# Side-chain changes in a minibinder for a SUKH-3 immunity protein

The target was the SUKH-3 immunity protein from Streptomyces.

Target sequence: MPRLTTPAAIDAWLTEGGWHPGRDVGEDAASEAIAAVVETYRTEGVDIAPSAPAVTFIREHAFVKVLKQADPDDYVEFKPILAFKGQAEDIEELGKSLGTTLFPIGWDTYEGGTFLIDENDRFFYVHWSGNHYLGTGKYAALISLMTDDFKDAEDLYV

Starting binder sequence: GRRRIYYKLLKADDDYATLKKFVIVRNDDKVIIEAKEVKLEIADYTFKPVIVKKRQIFKVTKKQ

Computed backbone of the complex, before any changes:
Amino acid sequence: MPRLTTPAAIDAWLTEGGWHPGRDVGEDAASEAIAAVVETYRTEGVDIAPSAPAVTFIREHAFVKVLKQADPDDYVEFKPILAFKGQAEDIEELGKSLGTTLFPIGWDTYEGGTFLIDENDRFFYVHWSGNHYLGTGKYAALISLMTDDFKDAEDLYV
Amino acid sequence: GRRRIYYKLLKADDDYATLKKFVIVRNDDKVIIEAKEVKLEIADYTFKPVIVKKRQIFKVTKKQ
Repeated sequence: MPRLTTPAAIDAWLTEGGWHPGRDVGEDAASEAIAAVVETYRTEGVDIAPSAPAVTFIREHAFVKVLKQADPDDYVEFKPILAFKGQAEDIEELGKSLGTTLFPIGWDTYEGGTFLIDENDRFFYVHWSGNHYLGTGKYAALISLMTDDFKDAEDLYV
Repeated sequence: GRRRIYYKLLKADDDYATLKKFVIVRNDDKVIIEAKEVKLEIADYTFKPVIVKKRQIFKVTKKQ
């Protein structure tokens, strides 16, 4: 029975990982995490920069880690990272195909996929097998993720 | 965990397939993924389609 189909259920889920309403890791912690991931992408030859939605999301959710599914080691971690070497070019290509600027805001620790947000508050999931659109806005996106109900990102290419 | 190898087709002509090869190793709670582009002579390999996250990719084995 799916339990994560409403904003309230998503909030309860995030709370298990240390999130709470009004959470803010602070400007210094957020800026440090952003700078670190920007440098990691730069070492692979890709320049990224956070839009306002990315900064807002990171300030509220950074370092929250929650169980994604019933499988015991399948976590979502809201950490801006490069999930595996060689992924940065795929993410850059996706941004170009979408006509948008993407910034990493988390990852799936079991599958190695990266969660990204663009300047229009659209959320994407980049897996080694392909690219997915999760939805616009945090709750639509996290509900999509937790119900395995997401679309092919190609539907949004310009 | 076991090592899994999957291939995503990038392009092909009559003689060659160009693919992105993914080597996926699950070690404890951390996935390690290595990816590289390879070019394979089609006649030398068997390409078995599989579905991963709703997309068709391939497992590839060299013919004996």

Every structure and every effect on binding described here was predicted by computer, not measured.

## R55->K

The binder's R55, on strand 5, lay against target G130 and H132, hydrogen-bonded to H132 and the N131 backbone, and formed a salt bridge with D152. With lysine there, the variant ranked better than the starting design and was carried forward.

K55 kept the salt bridge and the bond to N131, lost the bond to H132, and added contact with S129. Nearby, binder V52 and K53 gained backbone hydrogen bonds to target S129 and H132. The slimmer lysine probably let this stretch settle closer while preserving the charge pair.

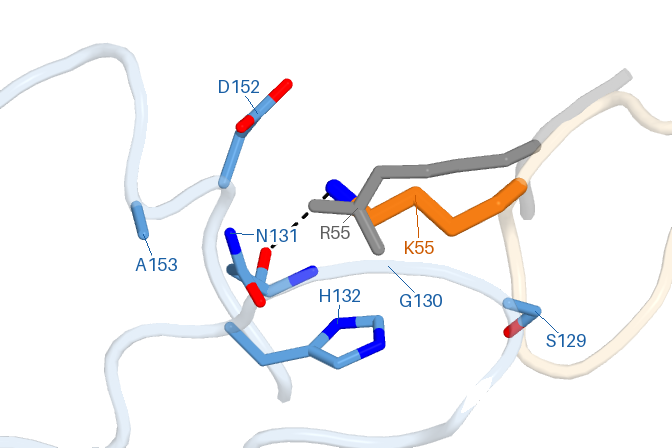
R55->K is shown with the old side chain in gray, the new one in orange, and target S129, G130, N131, H132 and D152 in blue. Each close-up shows one of several predicted models, with close polar atoms joined by dashes; the discussion ignores those that don't recur across predictions.

## F22->D

F22, on binder strand 2, rested against target W128. An aspartate in its place ranked far worse than the best design so far, and F22 stayed.

No reliable pose emerged for this variant. A likely explanation is that a short, charged group could not cover the tryptophan ring and was costly to bury beside it.

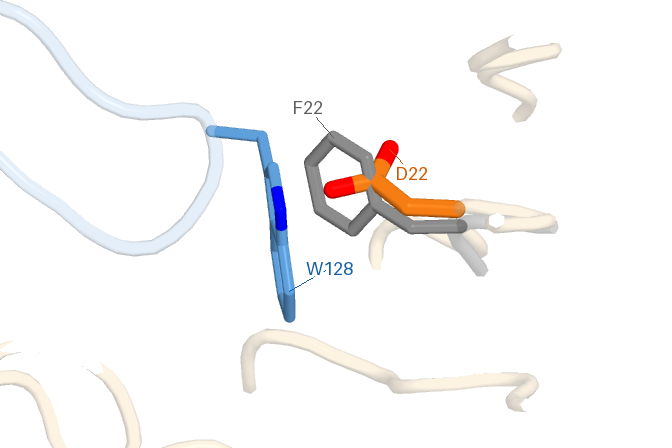
F22->D is shown beside target W128, with the variant superimposed on the earlier design's pose.

## R2->N and F22->L

This variant changed the binder's loop residue R2, which hydrogen-bonded to target Y110, along with F22 beside target W128. Predicted affinity was much lower, and neither change was kept.

N2 made no lasting contact, while L22 still touched W128. The backbone bonds from binder V52 and K53 disappeared, as did a salt bridge between binder R26 and target E111. Leucine may have been a poor substitute for a flat aromatic ring, but its effect could not be separated from the loss of R2.

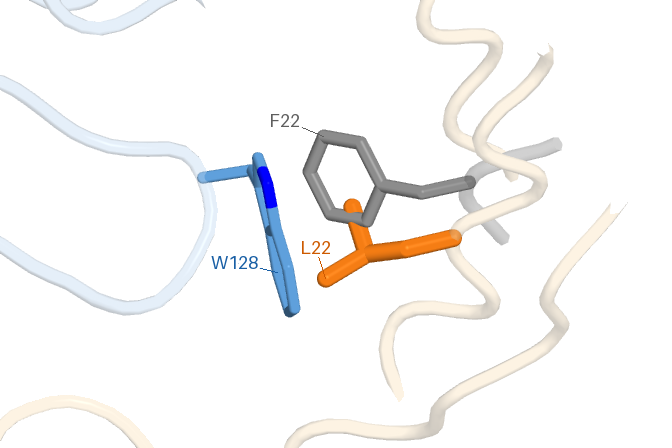
F22->L is shown next to target W128.

## F22->L and K54->R

Here the same leucine was paired with a change at binder K54, a loop residue that touched target F150 and held D148 through a salt bridge and a bond to its backbone. The pair was predicted to diminish binding greatly and was dropped.

The binder could not be placed with confidence. Since arginine preserved the charge, suspicion fell on the recurring F22->L, although that change was not tested alone.

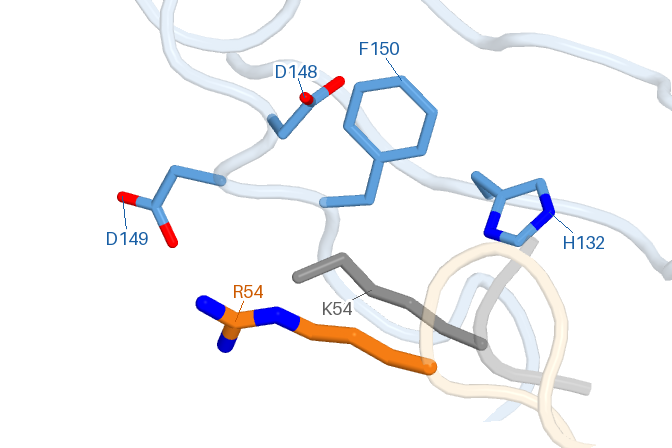
K54->R is shown with target H132, D148, D149 and F150.

## D29->G and V31->A

Binder D29, in a loop, only grazed target T109, and V31, on strand 3, leaned on target Y110. Shrinking both gave a variant that ranked better and became the best design so far.

A31 formed a backbone-to-backbone hydrogen bond with T109, and G29 brushed target D73, T109 and Y110. The smaller residues may have let the main chains approach each other. Removing D29 may also have eased repulsion, since it had been close to D73 in the starting design. Either change, or both, could have been responsible.

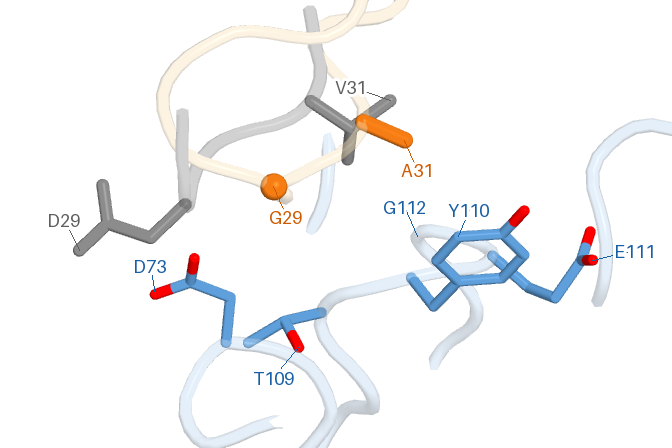
D29->G and V31->A are shown with target D73, T109, Y110, E111 and G112.

## K8->T and R26->F

K8, on binder strand 1, made glancing contact with target W128, S129 and G130. R26, on strand 2, lay along target Y110 and hydrogen-bonded to its backbone. Replacing them with threonine and phenylalanine made predicted affinity far lower, so both original residues remained.

There was no dependable pose to inspect. Both changes exchanged a flexible, positive side chain for a stiffer neutral one, and this variant alone could not show which mattered.

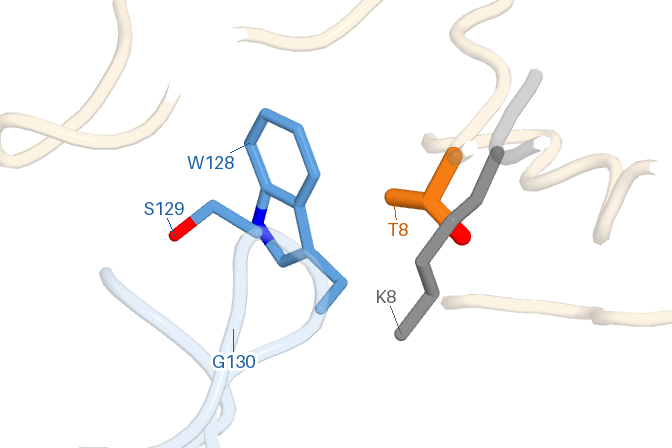
K8->T is shown near target W128, S129 and G130.

## R26->F

Binder R26, with its packing and hydrogen bond at target Y110, was next changed on its own. The variant ranked far worse and was set aside.

Again the modelled placement was uncertain. R26->F was thus enough to account for the preceding result, leaving the effect of K8->T unknown. A broad, rigid ring probably fitted badly where a flexible chain had run alongside Y110.

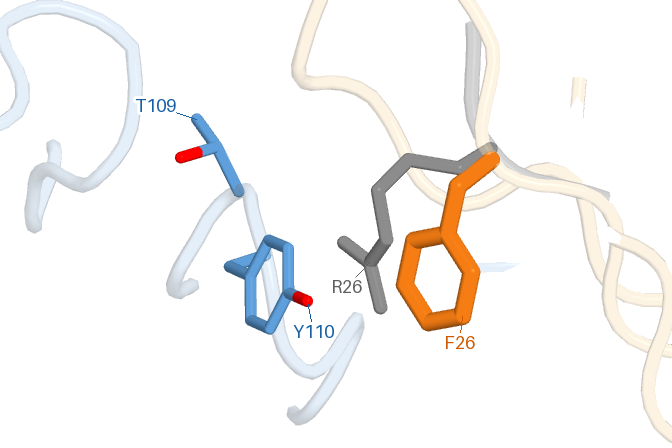
R26->F is shown with target T109 and Y110.

## I57->V

I57, on binder strand 5, sat against target W128 and S129. Trimming it to valine was predicted to boost binding, and the change was kept.

V57 touched the same residues. Elsewhere, binder K8 settled against S129, and K54 gained a hydrogen bond to the backbone of target F150. Valine retains the branched, hydrophobic character that suits a strand, and its smaller size may have allowed neighboring residues to seat better.

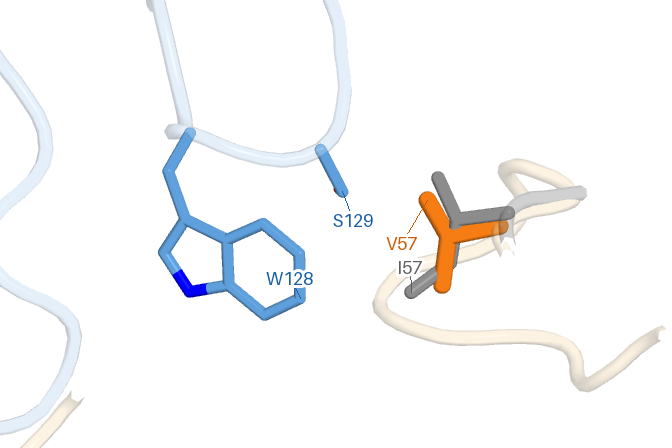
I57->V is shown beside target W128 and S129.

## E37->K

The binder's E37, on strand 3, had no persistent contact with the target. After its charge was reversed, predicted affinity was higher, making this the best design so far.

K37 formed a salt bridge with target E89. That residue shares an acidic helical patch with D90, so the lysine probably brought attraction to a place where glutamate had offered none.

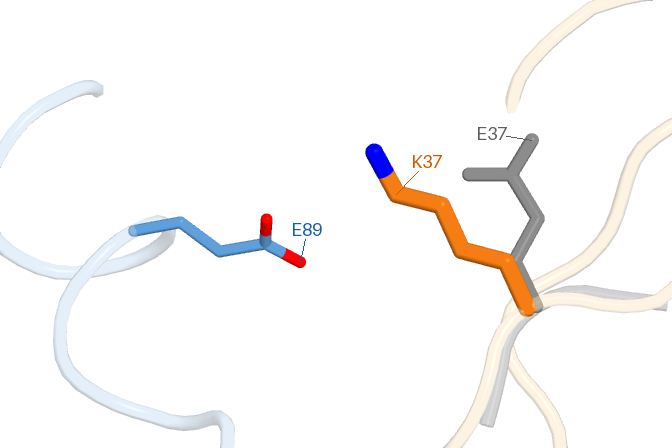
E37->K is shown with target E89.

## R26->F and I33->L

Phenylalanine again replaced binder R26 at target Y110, this time with a change at I33, which nestled against target F84, G112 and W128 from strand 3. The combination ranked far worse and was discarded.

F26 touched target D73 and Y110 but lacked the backbone bond, and L33 no longer reached G112. Binder K20 lost its links to target G86 and E89, and F22 lost contact with F84. Because R26->F had already done so poorly alone, little could be concluded about leucine except that it did not rescue the design.

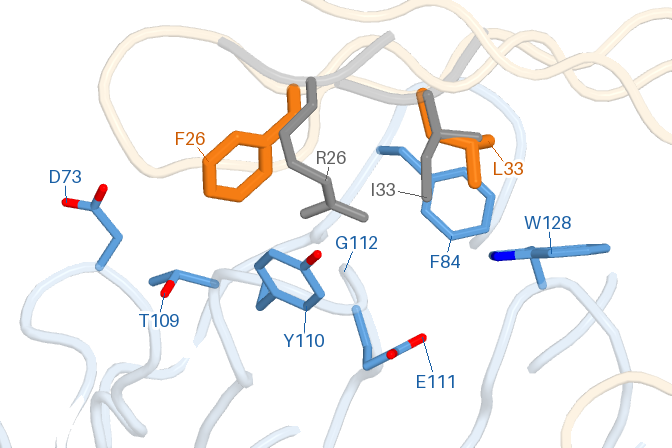
R26->F and I33->L are shown among target D73, F84, Y110, G112 and W128.

## K30->M and K53->M

Binder K30, on strand 3, formed a salt bridge with target D73 and touched Y75 and T109. The binder's loop residue K53 lay against target Y125, H127 and F150. With methionine at both positions, predicted affinity was essentially unchanged, and the lysines were retained.

M30 kept only T109, while M53 held Y125 and H127 and exchanged F150 for H132. Methionine resembles the hydrocarbon stem of lysine, so packing may have mattered more than charge here, though opposing effects could also have cancelled.

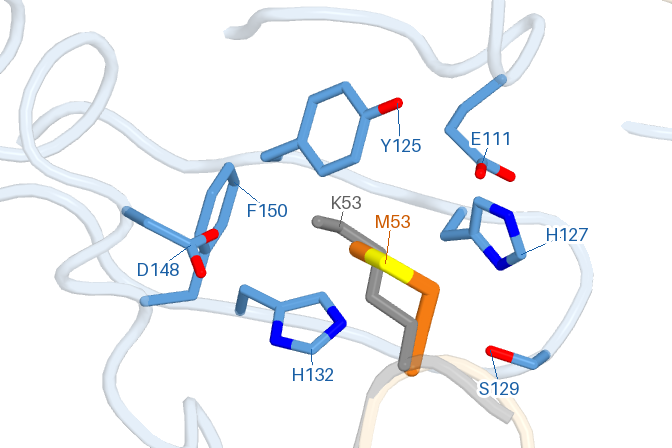
K53->M is shown with target Y125, H127, H132 and F150.

## A35->Y and V57->M

A35, on binder strand 3, touched target F84, and binder V57 touched W128 and S129. Enlarging both was predicted to diminish binding, so the smaller residues stayed.

Y35 contacted F84 and hydrogen-bonded to target E89 and the G86 backbone, while M57 kept the partners of valine. However, binder K20 lost its bond to G86, K37 its bridge to E89, and F22 its contact with F84. Tyrosine may have gained its contacts at the expense of these residues, although methionine could have contributed to the decline.

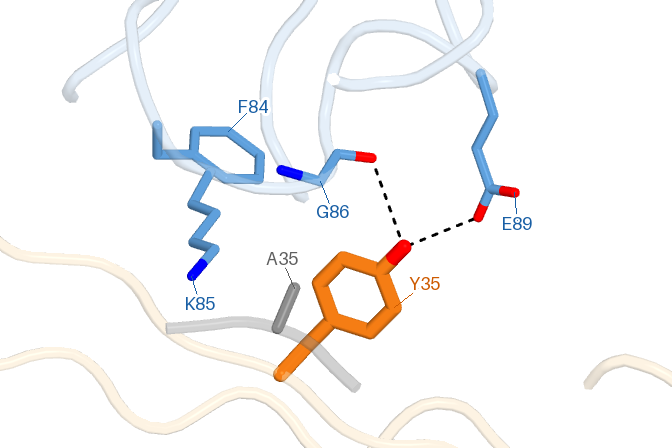
A35->Y is shown with target F84, K85, G86 and E89.

## K8->D

Binder K8, now resting on target S129, was changed to aspartate. This variant ranked far worse than the best design so far and went no further.

D8 found no stable partner. Binder K20 lost its bridge to target E89, and K54 its bond to F150, and a new bridge from K53 to target E111 did not compensate. Aspartate was probably too short to reach S129, and its charge may have been unwelcome near the target's acidic helix.

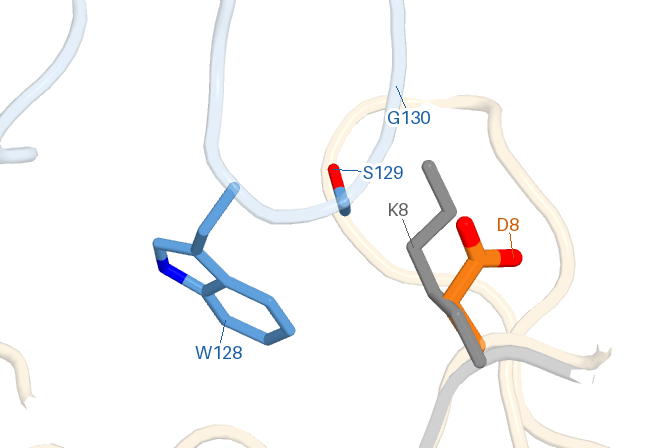
K8->D is shown near target W128, S129 and G130.

## F22->V and K55->N

By now binder F22 touched both F84 and W128 of the target. Binder K55 ran along target S129 through H132, bonding to the N131 backbone and pairing with D152. Shortening both side chains left predicted affinity much lower, and neither change was adopted.

V22 reached only W128. N55 hydrogen-bonded to S129 and H132 but gave up N131 and the salt bridge. Reduced hydrophobic cover and the lost charge pair were both plausible causes.

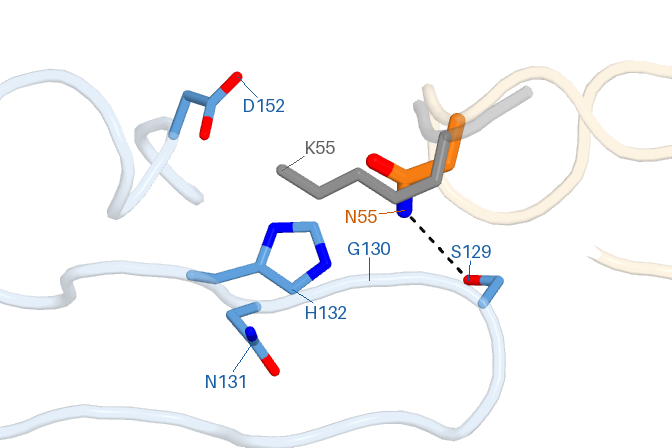
K55->N is shown with target S129, G130, N131, H132 and D152.

## K8->Q

Glutamine, neutral and fairly long, replaced binder K8 at its contact with target S129. The variant ranked worse, and lysine was kept.

Q8 only skimmed target W128, S129 and G130, and binder K20 lost its bridge to E89. The penalty was milder than with aspartate, suggesting a preference for positive over neutral over negative, although side-chain length followed the same order.

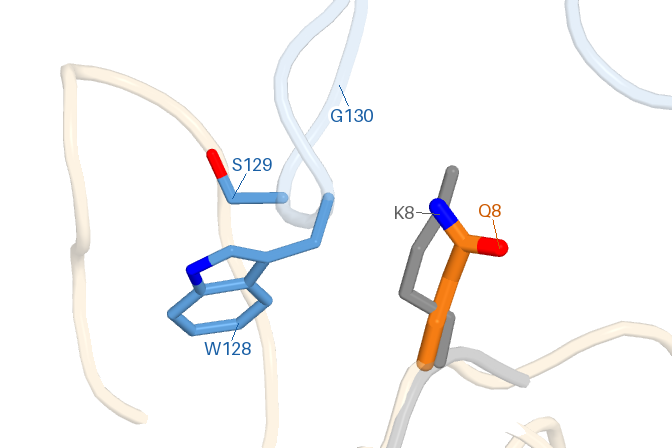
K8->Q is shown beside target W128, S129 and G130.

## K20->F

K20, on binder strand 2, formed salt bridges with target E89 and D90 and hydrogen-bonded to the G86 backbone. Phenylalanine there was predicted to diminish binding sharply and was not carried forward.

F20 lay against E89 and D90 but could make none of those polar interactions. New contacts elsewhere, including a bridge from binder K8 to D90, did not make up the difference. Covering carboxylates with a nonpolar ring probably deprived them of water without supplying a countercharge.

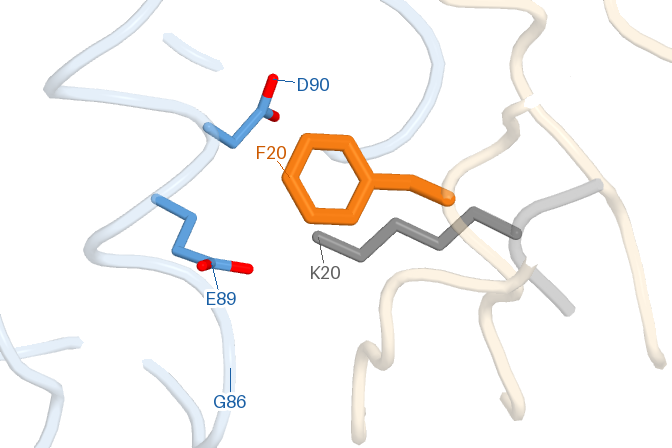
K20->F is shown with target G86, E89 and D90.

## R26->M

Binder R26, still lying along target Y110 and bonded to its backbone, was changed to methionine. The variant ranked about level with the best design so far, which kept its arginine.

M26 preserved the packing against Y110 without the hydrogen bond. Neither that bond nor the charge therefore seemed essential, which pointed to shape as the trouble with phenylalanine.

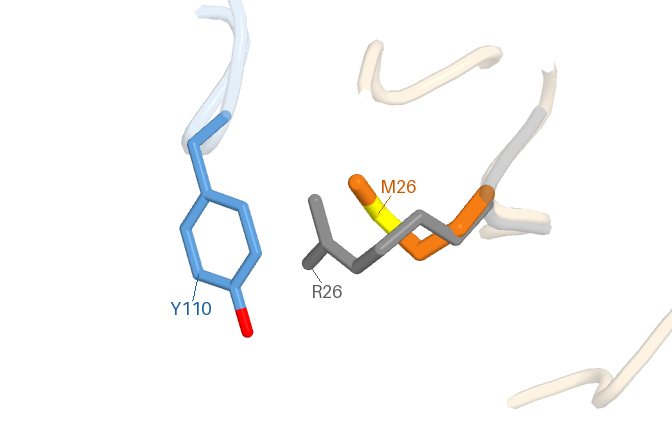
R26->M is shown next to target Y110.

## A35->D

Aspartate replaced binder A35, whose methyl group met target F84. Predicted affinity was lower, and alanine remained.

D35 made only faint contact with F84 and K85, and binder K20 lost its links to target G86 and E89. A carboxylate was probably a poor neighbor for both the F84 ring and the acidic E89.

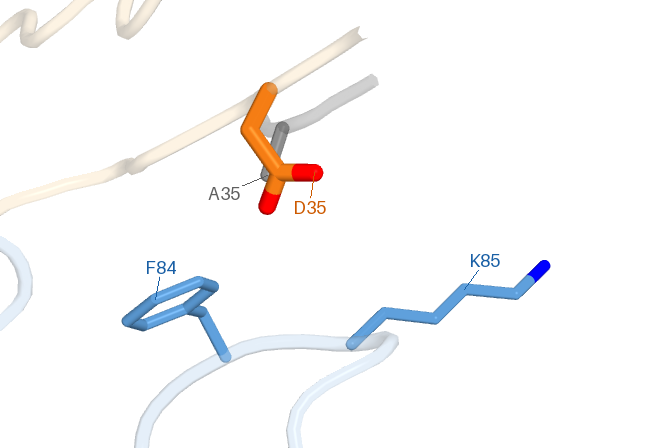
A35->D is shown with target F84 and K85.

## The resulting design

The best design overall carried R55->K, D29->G, V31->A, I57->V and E37->K. It ranked far better than the starting design, and its interface was predicted with confidence.

Its sequence: GRRRIYYKLLKADDDYATLKKFVIVRNDGKAIIEAKKVKLEIADYTFKPVIVKKKQVFKVTKKQ

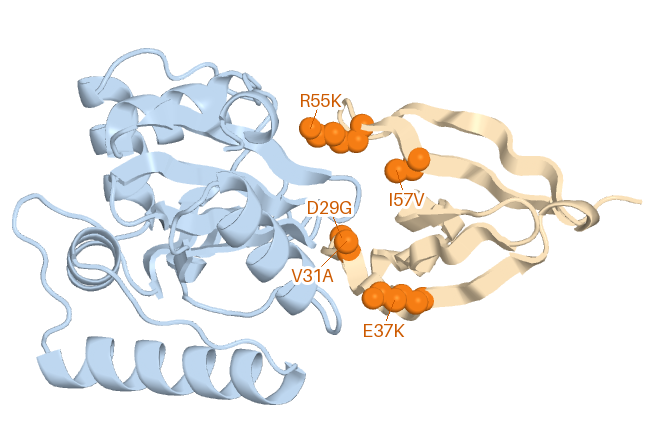
The whole complex is shown with the target in pale blue, the binder in pale orange, and side chains that differ from the start as orange spheres.

## What this target wants from a binder

The predictions favored a hydrophobic cluster around target W128, built from binder Y6, F22, I24, I33, V52 and V57, with F22 and I33 also reaching F84. Every variant lacking the aromatic ring at 22 ranked far worse, although only aspartate was tried alone. At 57, valine was preferred to isoleucine.

Around that cluster, they favored lysines facing the target's acids: binder K20 at E89 and D90, K37 at E89, and K55 at D152. Lysine was also preferred at 8, beside target S129. Near target T109 and Y110, the favored arrangement was a long, flexible residue at 26, either arginine or methionine, with the small G29 and A31 taken as a pair. Binder positions 30 and 53 tolerated methionine together.

The predictions argued against acidic residues at binder positions 8, 22 and 35, and against phenylalanine at 20 or 26. They also disfavored added bulk at 35 and 57 together, where new hydrogen bonds came with the loss of established contacts.